Interviewer: What chemical problem does this site on L-2-amino-thiazoline-4-carboxylic acid hydrolase pose?

Designer: Its mostly helical surface mixes methionines and aromatic rings with charged side chains, so a binder must cover greasy patches while accommodating nearby charges. All structures and binding effects here are computed, not measured.

Interviewer: The target sequence is MGQLKIDLIKEHLIKSWMTHDGMWFRYCLEECGIEKTNKINLLAVESMARIEIRRIKNLSNIDEIETFEDLKDFLDLVFNIVKGEFMNFSYDFTLKNSFYFIMHKCFAYEGMIRLKTLDCYQCGIYKRIESWFDELGVKYEVYPPLEECLMLKEGRCERRYNFNFK

The starting 64-residue minibinder is LRERVEAASTLEEALDVLEEYIDENNLPERFKIGAGIAFEFYDMGDDEVMAWLIRDVVSRIEAQ

The two are predicted to dock like this:
């Protein structure tokens, strides 16, 4: 008798909610256009991100994030939980008080390019990450600013968050 | 349309055929939304969802 490994179950569950999310986005876009869909999507992403980060913090029994090392250790746990194998991004904390994120390949970009709506699309990925920081009470500065999809604007989707931990 | 889409040798080709048909026949742009979302799932490596979306868009066009 074979039992599904936890990694396979995790991947299935992530894909299941991404499928639901994709169909919700599709029908919102069909019914009310990109402007309302962006608004709905970003509100949903922010709400989900704030809830999910509190859940993960509670599971970890971490009281407070007081140091950069605390943040690094916590975000390593968060990414271990939320990253599916199909997600093609990297991150690091090699510089003190710095979090570097790069999306190597973005399926949302690839879909929006095909729709020719990318100039109107508002990215949820960075909203999710920033909502984590906001909910955790972590202050940050980020470069570059997100005025439009960075993959479209710069050919590279990467951002650096700088913190002021002692 | 269905015959052309089903004759495609790959899912990406099938999607190209579908998008060409939509353009050639001046169909409403809303039919391309499913195609764009299908490509997101292709990029995620989810051929099952991509194939389903292509067939769903074809069916919606045929129901016009």
């Amino acid at each position: 008798m074979g039992q599904l490994k936890i990694d396979l179950i995790k991947e299935h569950l992530i894909k299941s909610w991404m499928t639901h999310d994709g169909m919700w986005f599709r029908y919102c876009l069909e019914e009310c256009g990109i402007e309302k869909t962006n608004k709905i999507n970003l509100l949903a992403v922010e709400s989900m991100a704030r809830i999910e980060i509190r859940r993960i913090k509670n599971l970890s029994n971490i009281d407070e994030i007081e140091t950069f090392e605390d943040l690094k250790d916590f975000l390593d746990l968060v990414f271990n939980i939320v990253k599916g194998e199909f997600m093609n991004f990297s991150y690091d904390f090699t510089l003190k008080n710095s979090f570097y994120f790069i999306m190597h390949k973005c399926f949302a970009y690839e879909g929006m390019i095909r729709l020719k709506t990318l100039d109107c699309y508002q990215c949820g990925i960075y909203k999710r990450i920033e909502s984590w920081f906001d909910e955790l009470g972590v202050k940050y500065e980020v470069y570059p600013p997100l005025e439009e999809c960075l993959m479209l604007k710069e050919g590279r989707c990467e951002r650096r968050y700088n913190f002021n931990f002692k | 349309l269905r015959e052309r889409v089903e004759a495609a040798s790959t899912l990406e080709e099938a999607l190209d055929v579908l998008e060409e048909y939509i353009d050639e026949n001046n169909l409403p742009e809303r039919f391309k939304i499913g195609a764009g979302i299908a490509f997101e799932f292709y990029d995620m490596g989810d051929d099952e969802v991509m194939a389903w979306l292509i067939r769903d868009v074809v069916s919606r066009i045929e129901a016009q």

What does the binder edit M44N do?

Designer: It ranks lower than the start. M44, on binder helix 3, nestles against target M18, F86 and F107. A short, polar amide probably suits that hydrophobic patch poorly, though the candidate has no reliable pose.

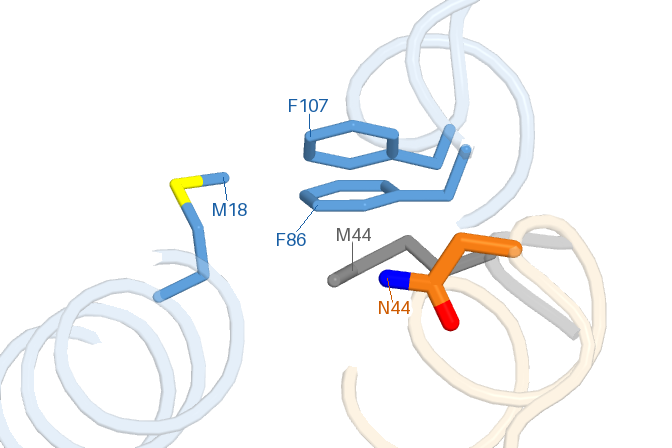
M44N near target M18, F86 and F107, with the old side chain gray, the new orange and target residues blue. Dashes in these pictures mark polar contacts in a single prediction; the description keeps to bonds found in a majority of the models.

Interviewer: And D46G, in a loop?

Designer: Predicted affinity decreases. D46 only grazes target K15 and T19, and the candidate cannot be placed confidently, so contacts leave this unexplained.

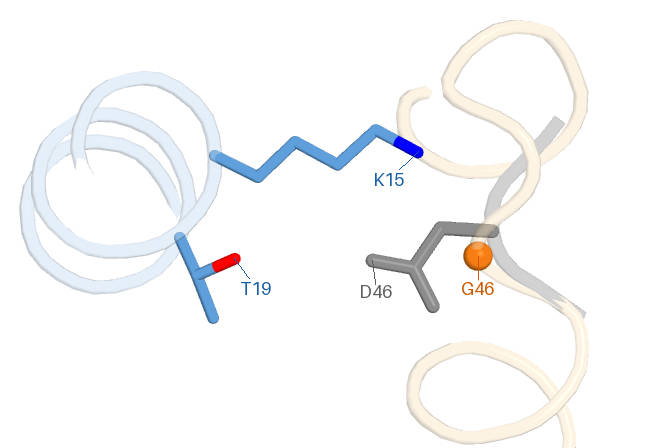
D46G beside target K15 and T19.

Interviewer: What about L15Q+V49Y?

Designer: It ranks far lower. L15 on helix 2 rests against target R114, while V49 on helix 4 skims target T19 and M23. Lost packing or tyrosine crowding could be responsible, but there is no dependable pose to inspect.

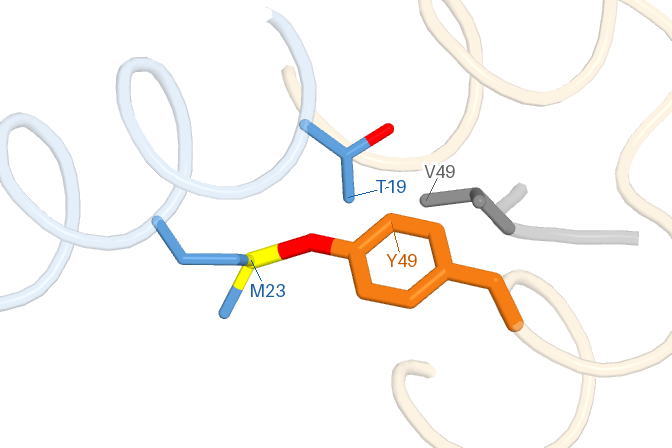
V49Y with target T19 and M23.

Interviewer: How does G36V+E40Y fare?

Designer: It is predicted to be tolerated, ranking about level, so the start remains the incumbent. V36 reaches target G111, R114 and L115, and Y40 hydrogen-bonds to the backbone of target M18. Binder L15, F39 and F41 lose some packing, perhaps cancelling those gains.

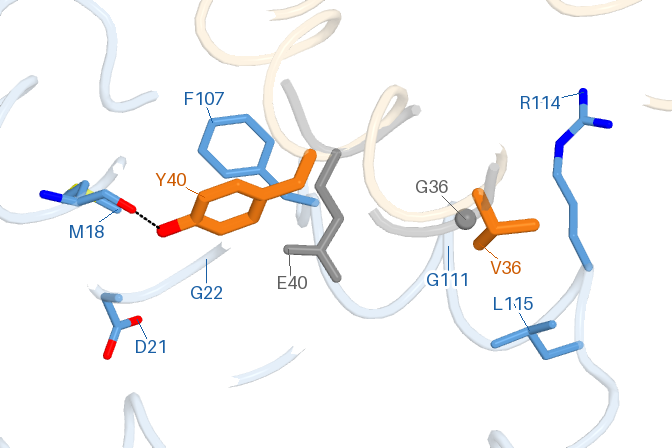
G36V+E40Y among target M18, G22, F107, G111, R114 and L115.

Interviewer: And L15H+F41I?

Designer: It is predicted to weaken binding. The F41 ring lies across target M18, T19 and G22, which isoleucine may cover less well. However, the leucine against target R114 also changes, and the new pose is uncertain.

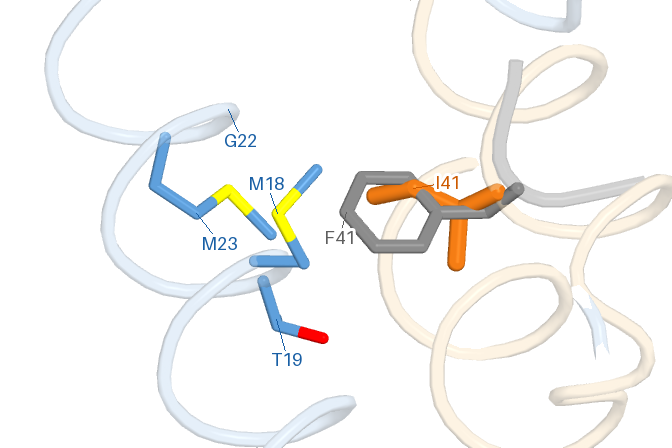
F41I facing target M18, T19, G22 and M23.

Interviewer: What happens with L53I?

Designer: The modelled interface improves, making this the incumbent. Leucine touches target M23 and R26; isoleucine keeps only M23, while binder D56 gains a hydrogen bond to target Y27. The different branching may let helix 4 settle more favorably.

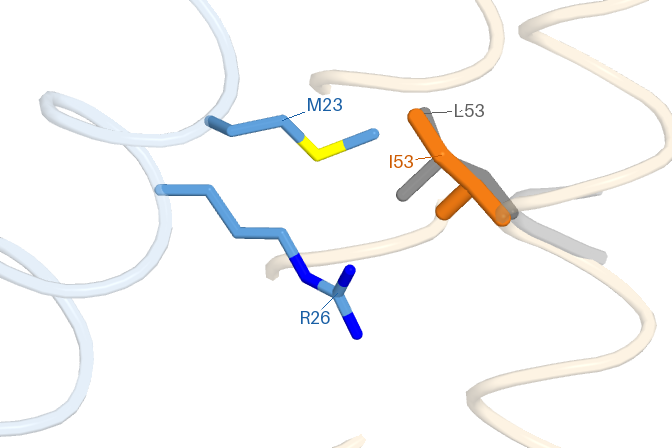
L53I near target M23 and R26.

Interviewer: What about F39R+R60K?

Designer: Predicted affinity decreases. R39 puts positive charge beside target R114, which loses its salt bridge to binder D16. K60 hydrogen-bonds to target Y27 but gives up the bridge to target E30. Either electrostatic change could hurt.

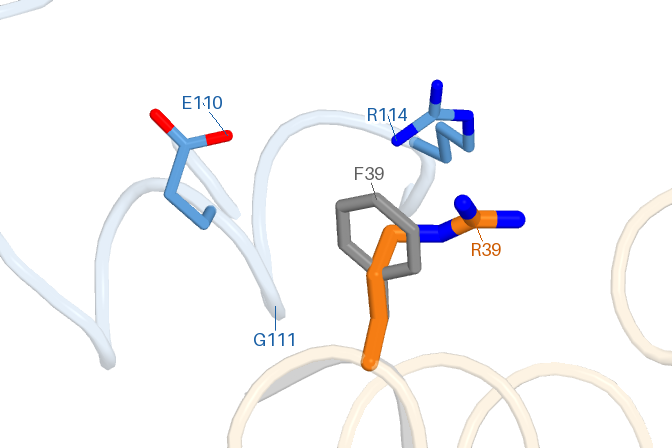
F39R beside target E110, G111 and R114.

Interviewer: And E12I+G34Q?

Designer: The modelled interface deteriorates sharply. Position 12 stays peripheral. Q34 hydrogen-bonds to target R26, but binder I33 loses its packing against target R26 and E30, suggesting that the added side chain displaces its neighbor.

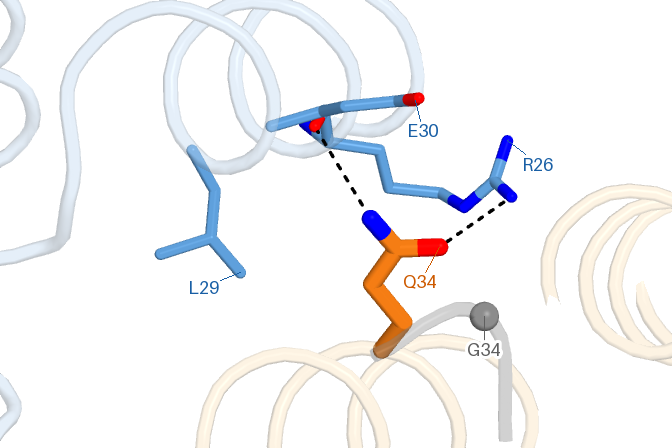
G34Q with target R26, L29 and E30.

Interviewer: How does I33T compare?

Designer: It ranks lower. Threonine retains target R26, L29 and E30 but misses L115, and binder D56 loses its hydrogen bond to target Y27. A smaller, more polar residue probably fills this space less well.

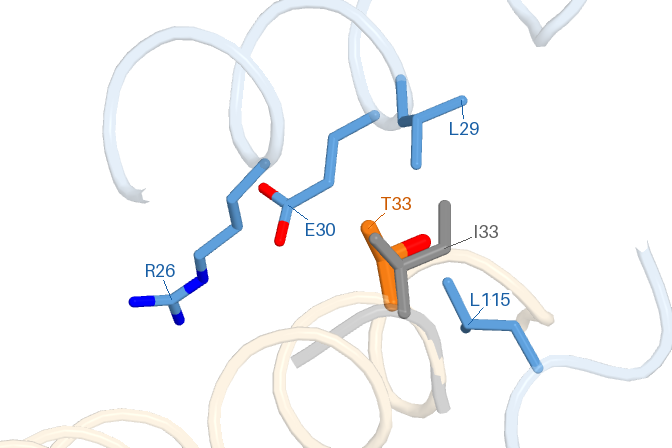
I33T among target R26, L29, E30 and L115.

Interviewer: What does E19S+E40Y do?

Designer: It is predicted to be damaging. Target R114 loses its salt bridges to binder E19 and D16, while Y40 lies against target F107 and A108. Tyrosine is tolerated in its earlier pairing, so the lost bridges are the likelier cause.

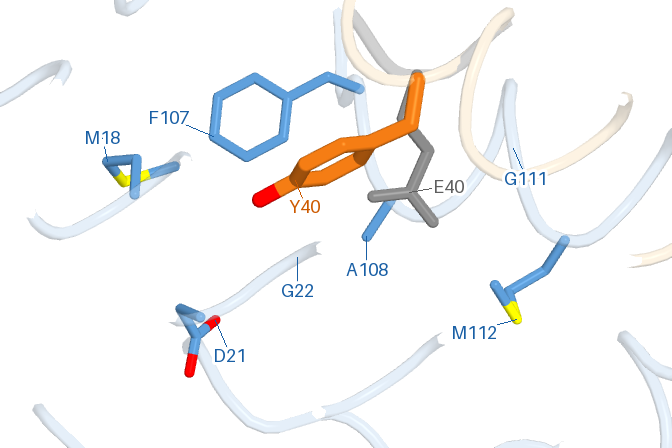
E40Y near target M18, F107, A108 and G111.

Interviewer: And D43N+R60P?

Designer: Predicted affinity decreases steeply. The edits remove charges that pair with target K105 and E30, respectively, and proline may disrupt helix 4. Without a trustworthy pose, the cause stays open.

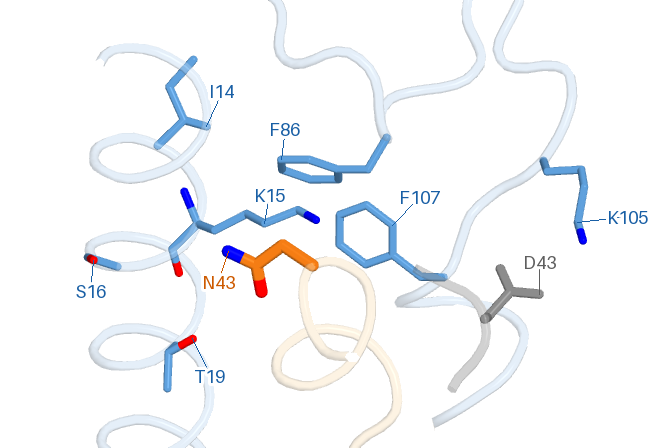
D43N, laid onto the earlier design's pose, near target F86, K105 and F107.

Interviewer: What about E12L+E40M?

Designer: It is predicted to strengthen binding, and both edits carry forward. L12 only brushes target R114. M40 puts a flexible, uncharged chain against target F107 and A108, plausibly a better match than glutamate, and binder R60 gains a hydrogen bond to target Y27. Neither edit can be credited alone.

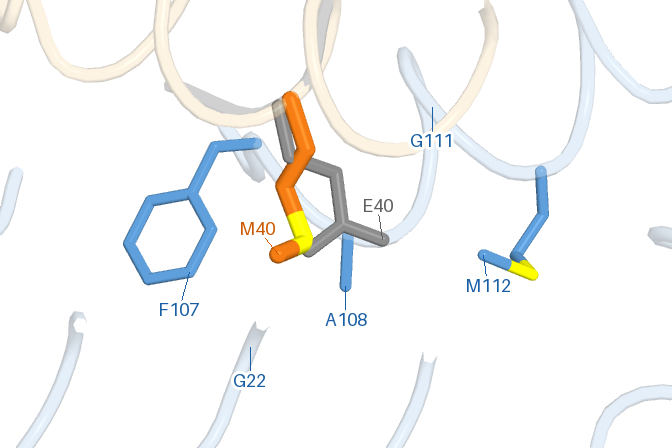
E40M beside target F107, A108, G111 and M112.

Interviewer: How does G36L+W52L fare?

Designer: It ranks much lower. L36 reaches target G111, L115 and L118, but L52 abandons the tryptophan's contact with target M23, and binder M44 loses target M18. The new packing apparently cannot replace coverage of those methionines.

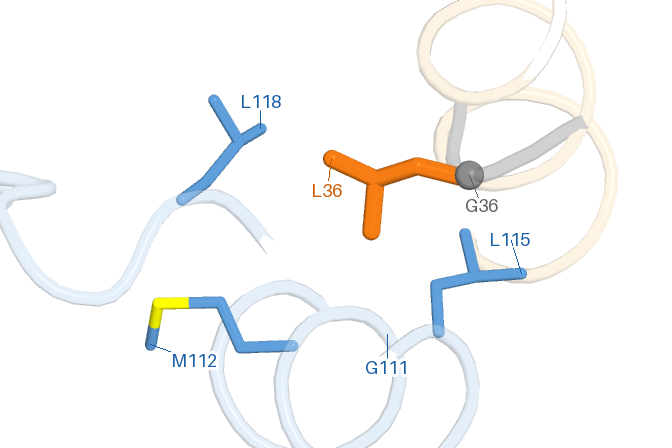
G36L with target G111, M112, L115 and L118.

Interviewer: And E29L+D43S?

Designer: Predicted affinity increases, and this candidate becomes the incumbent. D43 pairs with target K105 but sits near the negative target E110. Serine surrenders the bridge and hydrogen-bonds to E110, possibly relieving repulsion. Binder L29 makes no lasting target contact, though it could contribute indirectly.

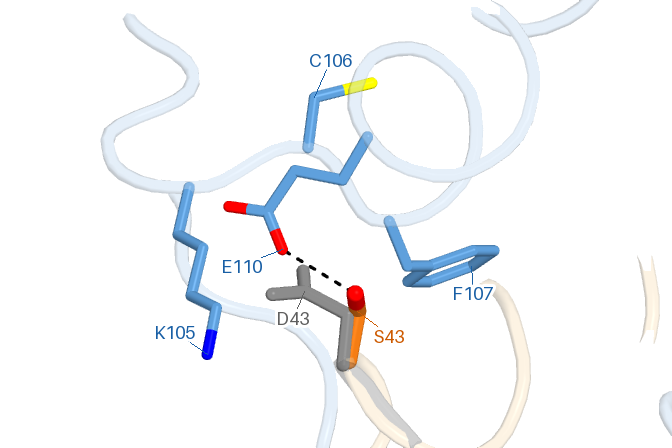
D43S near target K105, F107 and E110.

Interviewer: What happens with F41M+R60M?

Designer: The modelled interface deteriorates badly. M41 keeps target T19 but loses M18 and G22, suggesting that a thin chain cannot replace the broad ring. M60 escapes the like charge of target R26 but forfeits the bridge to target E30, which may also matter.

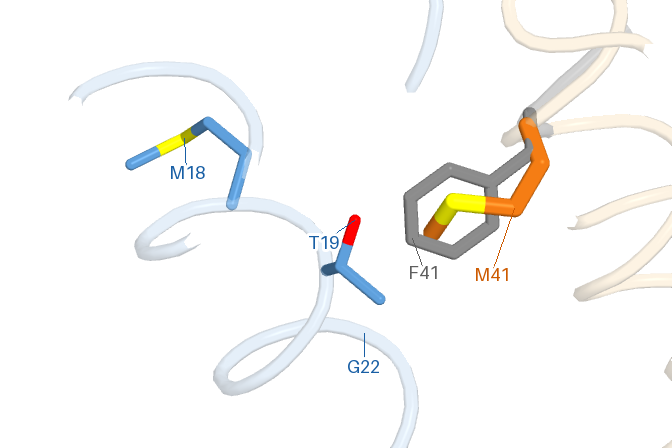
F41M facing target M18, T19 and G22.

Interviewer: What about F39W+M40G?

Designer: This candidate ranks lower. W39 hydrogen-bonds to target E110, but binder S43 stops doing so. Glycine removes most packing against target F107 and A108 and may loosen helix 3, while binder M44 loses target M18.

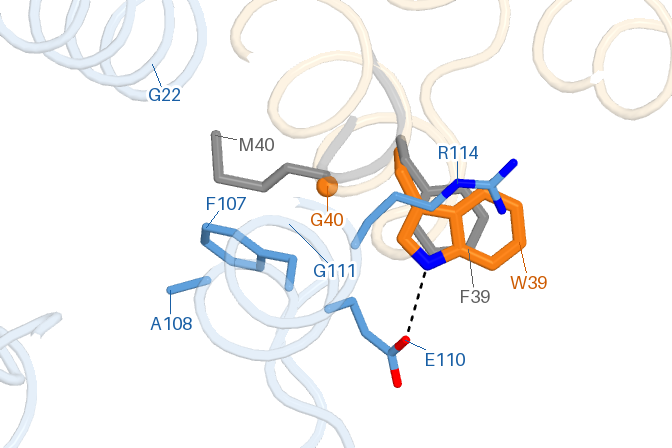
F39W+M40G among target F107, A108, E110 and R114.

Interviewer: And I33W?

Designer: It is predicted to weaken binding. Tryptophan gains target L115 but loses R26. Since threonine also ranks lower, this position seems to prefer a medium-sized hydrophobic side chain.

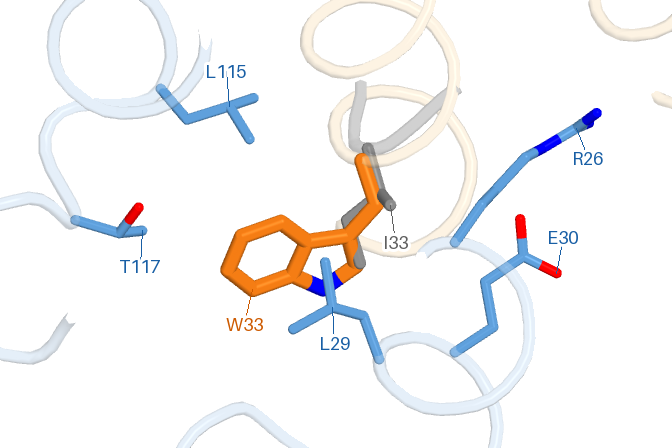
I33W beside target R26, L29, E30 and L115.

Interviewer: What does I53W do?

Designer: Predicted affinity decreases. Tryptophan still touches target M23, but the binder shifts: its I37 leaves target R26 and its M40 leaves target F107. The ring is probably too bulky for the previous arrangement.

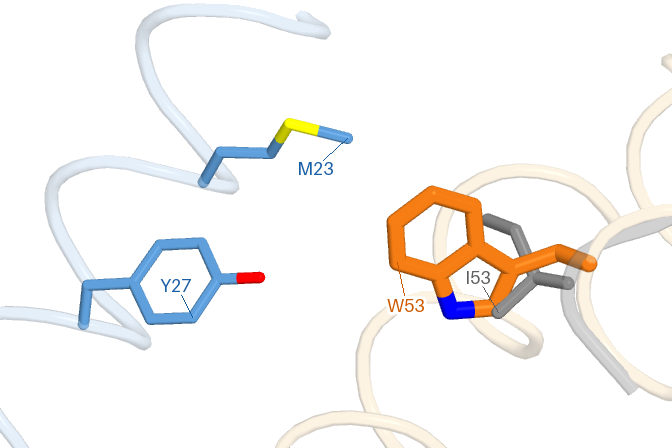
I53W near target M23 and Y27, with the old binder laid onto the new pose.

Interviewer: Which design ranks highest overall?

Designer: The one carrying E12L+E29L+E40M+D43S+L53I. It ranks far higher than the start, with a confidently predicted interface.

Its sequence is LRERVEAASTLLEALDVLEEYIDENNLPLRFKIGAGIAFMFYSMGDDEVMAWIIRDVVSRIEAQ

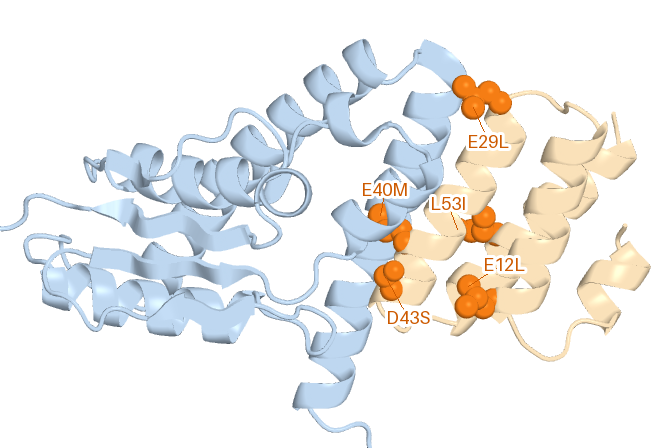
The whole final complex, target pale blue and binder pale orange, with side chains that differ from the start as orange spheres.

Interviewer: What does this target want from a binder?

Designer: The predictions favor a largely hydrophobic face on helix 3: isoleucines at 33 and 37 against target R26, phenylalanine at 39 against target E110 and R114, another at 41 over target M18, T19 and G22, and methionines at 40 and 44 around target F107. A small, neutral hydrogen-bond donor at 43 appears to suit target E110.

On helix 4, they favor W52 and the compact I53 against target M23. Complementary charges surround this packing: binder D16 and E19 pair with target R114, binder D56 with target R26, and binder R60 with target E30.

They disfavor small polar residues at binder positions 33 and 44, tryptophan at 33 and 53, and glycine at 46. Less certainly, because the edits come in pairs, they argue against enlarging binder G34, putting positive charge at 39, replacing the rings at 41 and 52, or removing the bridges from 19 and 60. A new contact often brings no predicted benefit when existing ones are lost with it.